Design review of a nanobody against secondary thiamine-phosphate synthase enzyme

Target, from Gammaproteobacteria: MKIYQTTLAFHTSNRGTFNITDDIDDVIAESDISIGLCHVFCQHTSASLIVTENADPTVRQDIEYWMKKNVIDGDRNFHHNYEGDDDMSGHIRTILTETSHTLPISNGELNLGTWQGLFLYEHRIGRFNRQVIVTIQGE

Starting nanobody (VHH): EVQLVESGGGLVQAGGSLGLSCSASGLTYDIYSRGWYRQAPGKQREFVARIRREIPTRYADTVKGRFTISRDNAKNTVYLQMNSLKPEDTAVYYCSSRDIFSNRYWGQGTLVTVSS

Backbone model:
Amino acid sequence: MKIYQTTLAFHTSNRGTFNITDDIDDVIAESDISIGLCHVFCQHTSASLIVTENADPTVRQDIEYWMKKNVIDGDRNFHHNYEGDDDMSGHIRTILTETSHTLPISNGELNLGTWQGLFLYEHRIGRFNRQVIVTIQGE
Amino acid sequence: EVQLVESGGGLVQAGGSLGLSCSASGLTYDIYSRGWYRQAPGKQREFVARIRREIPTRYADTVKGRFTISRDNAKNTVYLQMNSLKPEDTAVYYCSSRDIFSNRYWGQGTLVTVSS
Repeated sequence: MKIYQTTLAFHTSNRGTFNITDDIDDVIAESDISIGLCHVFCQHTSASLIVTENADPTVRQDIEYWMKKNVIDGDRNFHHNYEGDDDMSGHIRTILTETSHTLPISNGELNLGTWQGLFLYEHRIGRFNRQVIVTIQGE
Repeated sequence: EVQLVESGGGLVQAGGSLGLSCSASGLTYDIYSRGWYRQAPGKQREFVARIRREIPTRYADTVKGRFTISRDNAKNTVYLQMNSLKPEDTAVYYCSSRDIFSNRYWGQGTLVTVSS
């Protein structure tokens, strides 16, 4: 049983989702682990991780529409407003999604379904640096 | 059948430059990610560079500042411009593509040899 851990840095340019599946598969290849578990942890309170459909971008467009409609930037009832309108909404969006995922590894890569991609979900407007810890355990 | 074909490999002296290309044919679905990997004899295949629709281009630390990945969507082609080549860059270079359904495709590879 081996354990491998590394940190990936992503520079995000605006609110949105971007597919990081290839980056995680590259870490798995570097680990030399062919079967096991991959834990992915987003080290932030206003960015998160989702597993959703990659093929049709309108799925992610509708997810963002729902988030924008239901988690209002700068909601007048928010007490936490010092760091901009998108800060408290970013925290809530992160709670509504996932800070981490544990994903299966088979044949030296993520064993996702045909429709699935692993996405970093940037909830803030503007440019941010985001750290994702990848921990792989297996054989 | 999807086929990726690399070209442009060869022998070059250290400090020299070489341009690789990878043409794709038989594509059924849109390609969202294209990349270059390399494998030296007796070593694992390693990441070199990736160009994606949604986020900035990424390079391995060992090639940053020396290599440039680019694409021509009309030709379904991805390029790797390699400058300031070192003997450590000697490897078989593979292109890879991933479509919007996460199917991953690999080319056959092209050999780059950098002599000292």

The site combines an acidic helix, which carries target residues D22, D23, D25 and D26, with neighboring strands and loops. In the starting design, binder R50, R52 and R58 in CDR2 and R98 and R104 in CDR3 form salt bridges with these aspartates. Binder Y32 and I55 lie against target strand residues N19 and F18, respectively, while binder F101 rests on a loop patch made of target A55, T114 and W115. Numbering is sequential along each chain and follows no antibody scheme. All structures and effects on binding described here are computed estimates, untested by experiment.

The first mutant, R52Y/R98T, is predicted to bind tighter than the starting design. In CDR2, the salt bridge from R52 to target D23 becomes a hydrogen bond from tyrosine. In CDR3, R98 gives up salt bridges with target D22 and D25, and the shorter threonine stays against D22 and hydrogen bonds to it. Binder Y32 trades its hydrogen bond to target N19 for bonds to the side chain and backbone of D22, and binder R104 also bonds to that backbone. An acidic surface apparently does not need arginine at every facing position, although neither edit can be credited alone. Both are kept in the parent sequence, the running best on which each new mutant is built.

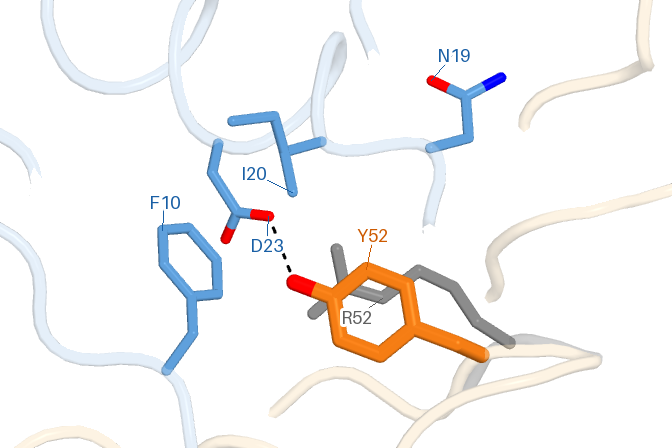
The R52Y edit, with the old side chain in gray, the new one in orange, and target F10, N19, I20 and D23 in blue. Dashes in these pictures mark polar contacts in a single prediction; only those that persist from model to model count as bonds in the text.

The T98N mutant is classed as neutral for predicted affinity. Asparagine, another compact polar residue, touches target D22 and hydrogen bonds to it as threonine does. Binder R104 loses its packing and salt bridge with D22 at no evident cost. The parent sequence keeps T98.

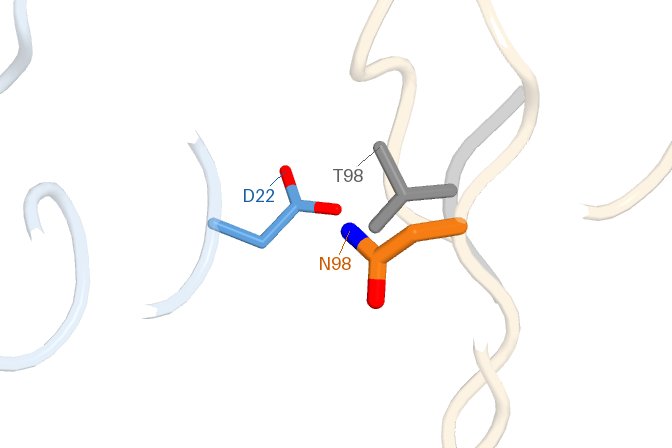
The T98N edit beside target D22.

With I55L, computed affinity goes up. This CDR2 position lies against target F18 with either side chain, and the only added contact is a hydrogen bond from binder framework Q44 to the backbone of target A29. Moving the side-chain branch may help the loop settle, but the contacts do not clearly explain the gain. L55 is carried forward.

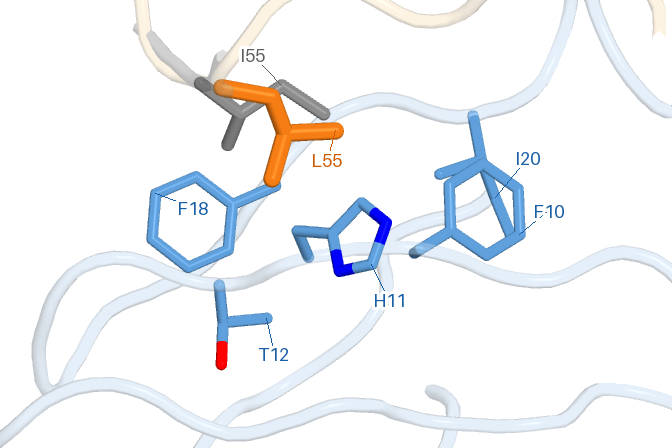
The I55L edit with target F10, H11, T12, F18 and I20.

Altering the binder by P56L/T98N greatly loosens its modeled grip. In CDR2, leucine replaces the proline's contact on target H11 with contacts on F10 and F18, while N98 again preserves the interactions with target D22. The hydrogen bonds from binder S33 to target D22 and from binder Q44 to target A29 disappear. Because T98N alone is neutral in the earlier parent sequence, suspicion falls on the leucine, whose bulk may fit poorly beside the strands. Neither edit is kept.

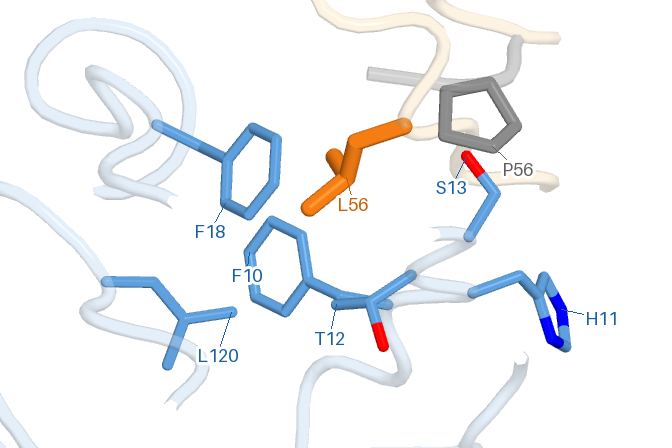
The P56L edit with target F10, H11, T12, S13, F18 and L120.

The F101P mutant is predicted to lose affinity. The CDR3 phenylalanine spans target A55, T114 and W115, whereas proline reaches only W115. This loop patch seems to reward a broad hydrophobic side chain, and proline may also constrain the CDR3 backbone unfavorably. F101 stays.

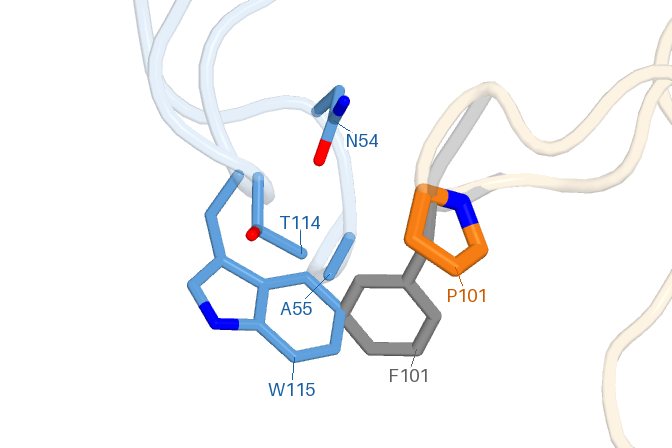
The F101P edit with target N54, A55, T114 and W115.

In the model, P56S greatly strengthens the interface. Where proline touches target H11, serine fits against T12 and F18 and hydrogen bonds to the backbone of S13. Binder Y52 also gains packing against target F10, F18 and N19, although binder Q44 loses its bond to target A29 and binder R50 its packing on target D22. Set beside the leucine result, this suggests that a small hydrogen-bonding residue lets CDR2 sit snugly against the strands. S56 joins the parent sequence.

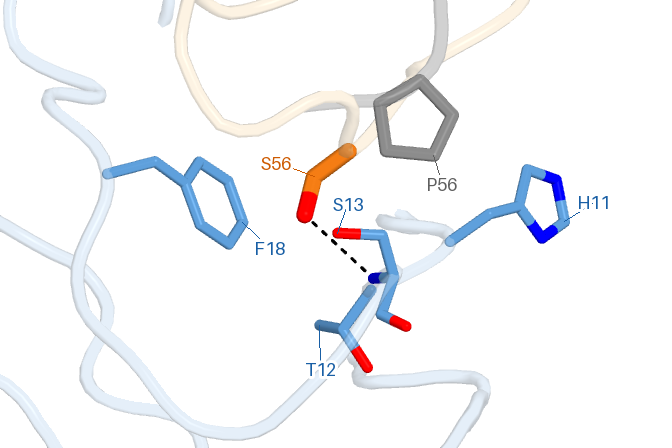
The P56S edit with target H11, T12, S13 and F18.

Against this parent sequence, R50L/L55F is predicted to bind far more weakly. The mutant cannot be placed reliably on the target, so its contacts are unknown. Before the edits, binder R50 forms salt bridges with target D23 and D26, while binder L55 by now only grazes target S13. Removing a positive charge from the face of the acidic helix is a plausible cause, but the larger ring at position 55 could also contribute. Both CDR2 edits are dropped.

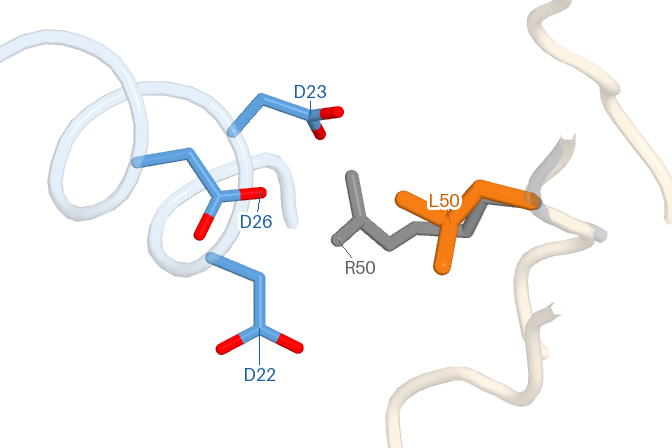
The R50L edit, laid onto the earlier design's pose, with target D22, D23 and D26.

R104K falls in the neutral class for predicted affinity. The CDR3 arginine engages target D22 through packing, a salt bridge and a hydrogen bond to its backbone, and it also pairs with target D26. Lysine retains only the D26 salt bridge, which suggests that the D22 contacts from this position are dispensable. The parent sequence retains R104.

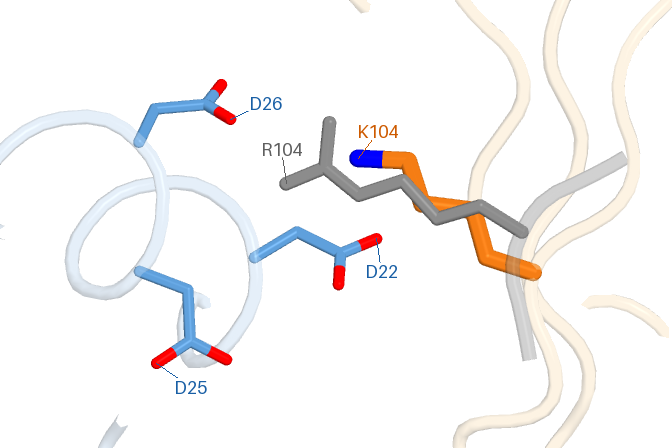
The R104K edit with target D22, D25 and D26.

For T57S, computed affinity is flat. This CDR2 residue hydrogen bonds to target H11 backbone to backbone, an interaction that does not require the threonine methyl group and persists with serine. Binder R50 regains packing on target D22 without a clear benefit. T57 remains.

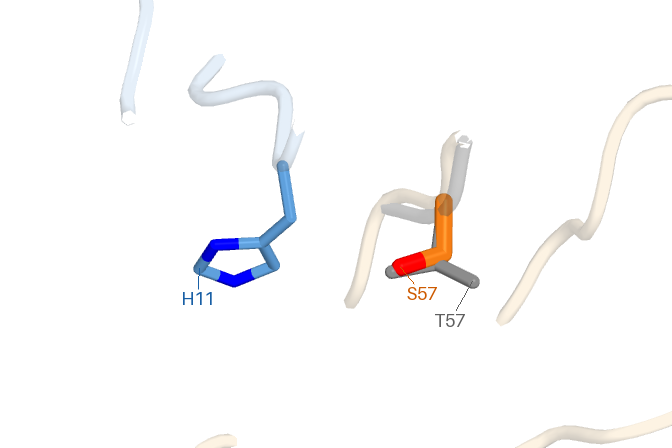
The T57S edit beside target H11.

The Y32F edit leaves the binder's modeled grip about as it was. Removing the hydroxyl from this CDR1 ring removes both hydrogen bonds to target D22, and the packing there goes too. Phenylalanine stays on target N19 and picks up N54 and F119, so new packing may offset the lost polar contacts. Y32 is retained.

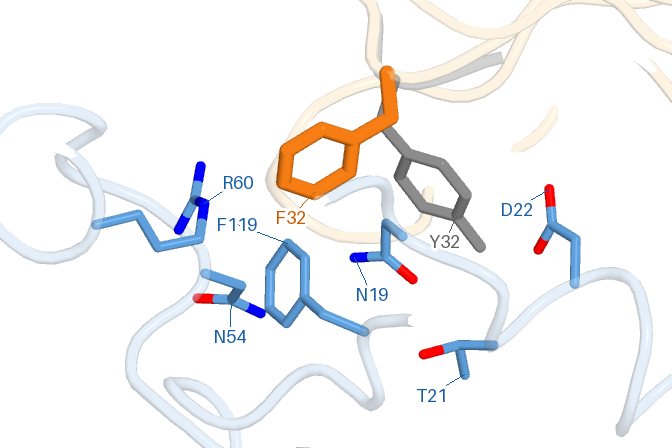
The Y32F edit with target N19, T21, D22, N54, R60 and F119.

The R53K/T98P mutant loses predicted affinity. In CDR2, R53 only brushes target P57, and lysine finds no lasting contact. In CDR3, proline gives up the threonine's hydrogen bond to target D22 and most of its contact there. That loss is the likelier cause, since asparagine preserves the bond and is tolerated on its own, but the two edits are not tested separately. Neither is carried forward.

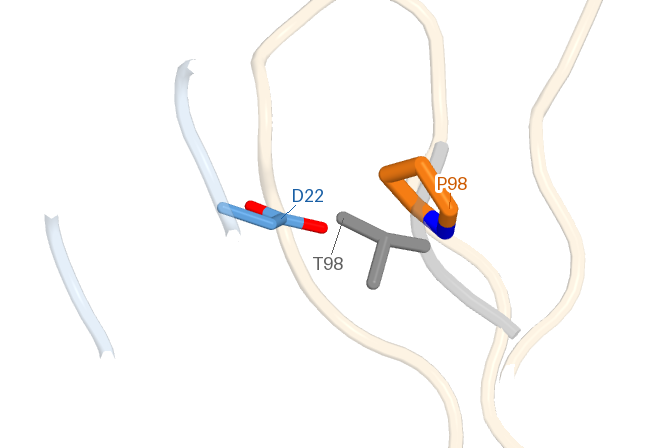
The T98P edit beside target D22.

According to the model, Y59L leaves the strength of the interface essentially intact. The CDR2 tyrosine lies against target H11, while leucine makes only a glancing contact with target A9. The ring's packing therefore seems to contribute little. The parent sequence keeps Y59.

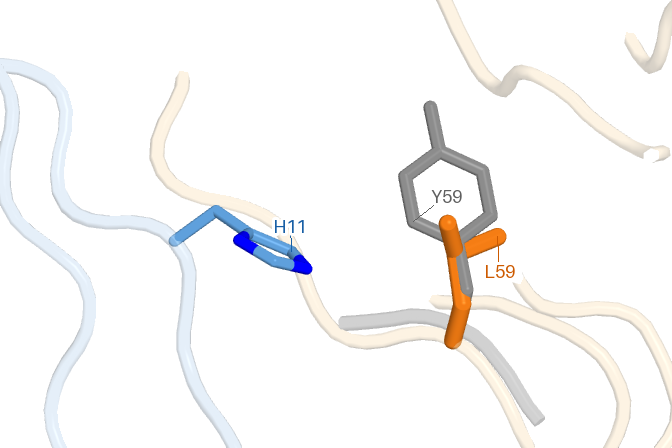
The Y59L edit beside target H11.

The S102N mutant is expected to bind tighter than the parent sequence. Serine at this CDR3 position scarcely reaches target T21, whereas asparagine rests against it and hydrogen bonds to target D25. The longer amide side chain probably supplies the reach needed to engage this part of the helix. Contacts around target D22 also rearrange: binder R50 gains packing and a salt bridge, binder R104 loses its salt bridge, and binder Y32 loses its bond to the side chain. N102 is adopted.

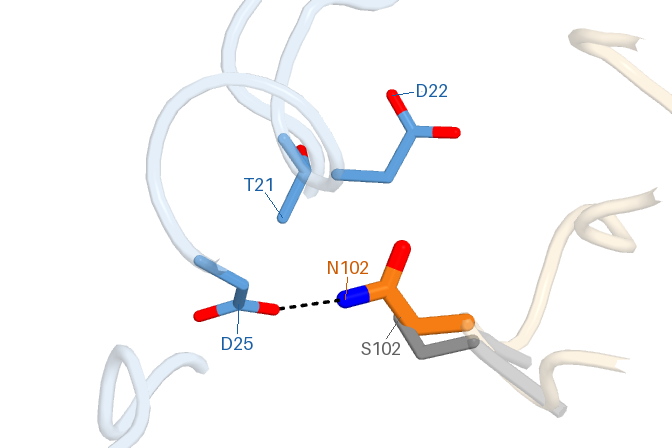
The S102N edit with target T21, D22 and D25.

Changing the binder by S56Y loosens its predicted hold. Tyrosine still touches target F18 but loses the serine's contact with T12 and hydrogen bond to the S13 backbone. Binder Y52 comes off target F10, and binder Y32 exchanges its packing and backbone bond at target D22 for a bond to the side chain. Binder R53 gains a hydrogen bond to the backbone of target N54 but approaches the like charge of target R60. As with leucine, a large residue at position 56 appears to disturb contacts well beyond its own. S56 stays.

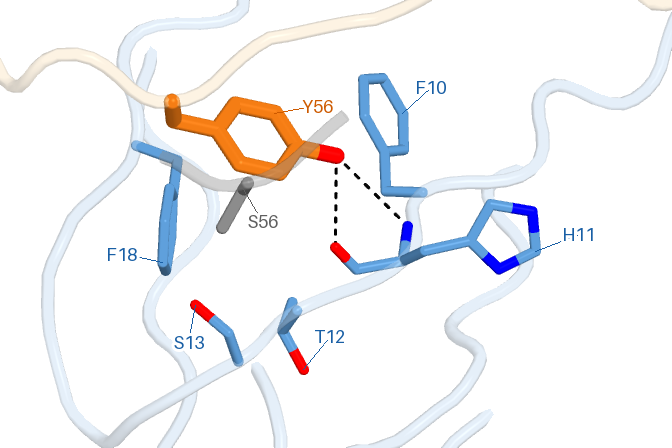
The S56Y edit with target F10, H11, T12, S13 and F18.

The R58Y mutant suffers a large loss of predicted affinity. This CDR2 arginine does two jobs, lying along target strand residues L8, A9 and F10 and forming a salt bridge with D23 on the helix. Tyrosine keeps only the F10 contact, and the binder shifts on the target. Binder Y52 leaves target F10 and F18 for I20, while binder Y32 rearranges around target T21 and D22. The position seems to need a combination of length and positive charge that the aromatic ring cannot supply. R58 is kept.

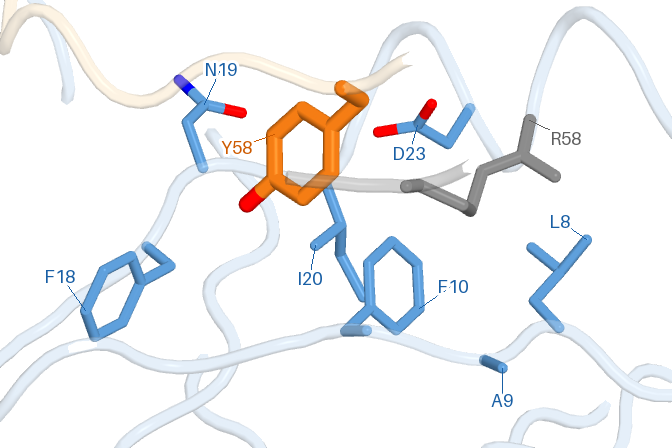
The R58Y edit with target L8, A9, F10, F18, N19, I20 and D23.

The best design overall carries R52Y/I55L/P56S/R98T/S102N. It is predicted to bind far better than the starting nanobody, and its interface is modeled with confidence.

Final sequence: EVQLVESGGGLVQAGGSLGLSCSASGLTYDIYSRGWYRQAPGKQREFVARIYRELSTRYADTVKGRFTISRDNAKNTVYLQMNSLKPEDTAVYYCSSTDIFNNRYWGQGTLVTVSS

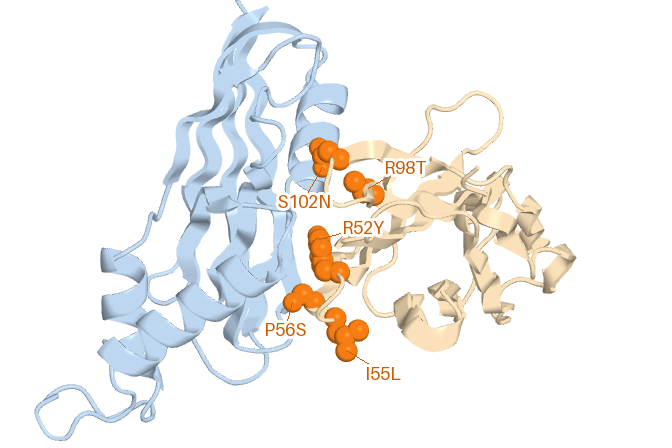
The whole final complex, with the target in pale blue, the binder in pale orange, and the side chains that differ from the start as orange spheres.

Against this target, the predictions favor a binder whose CDR2 links the strands to the acidic helix. That means arginine at 58 to span target L8, A9, F10 and D23, and tyrosine at 52 to cover target F10 and F18 while hydrogen bonding to D23. Position 56 does best with a small polar residue, serine, that can bond to the backbone of target S13. Leucine is preferred to isoleucine at 55, for reasons that remain unclear. Binder R50, which pairs with target D22, D23 and D26, is worth preserving, although its replacement is tested only alongside another edit.

In CDR3, the predictions favor a compact hydrogen-bonding residue at 98 for target D22, asparagine at 102 for target T21 and D25, and a broad hydrophobic ring at 101 for target T114 and W115. Binder positions 32, 57, 59 and 104 each tolerate the one substitution tried. The edits to avoid are bulky side chains at 56, loss of the arginine at 58 and probably at 50, and proline at 101 and probably at 98.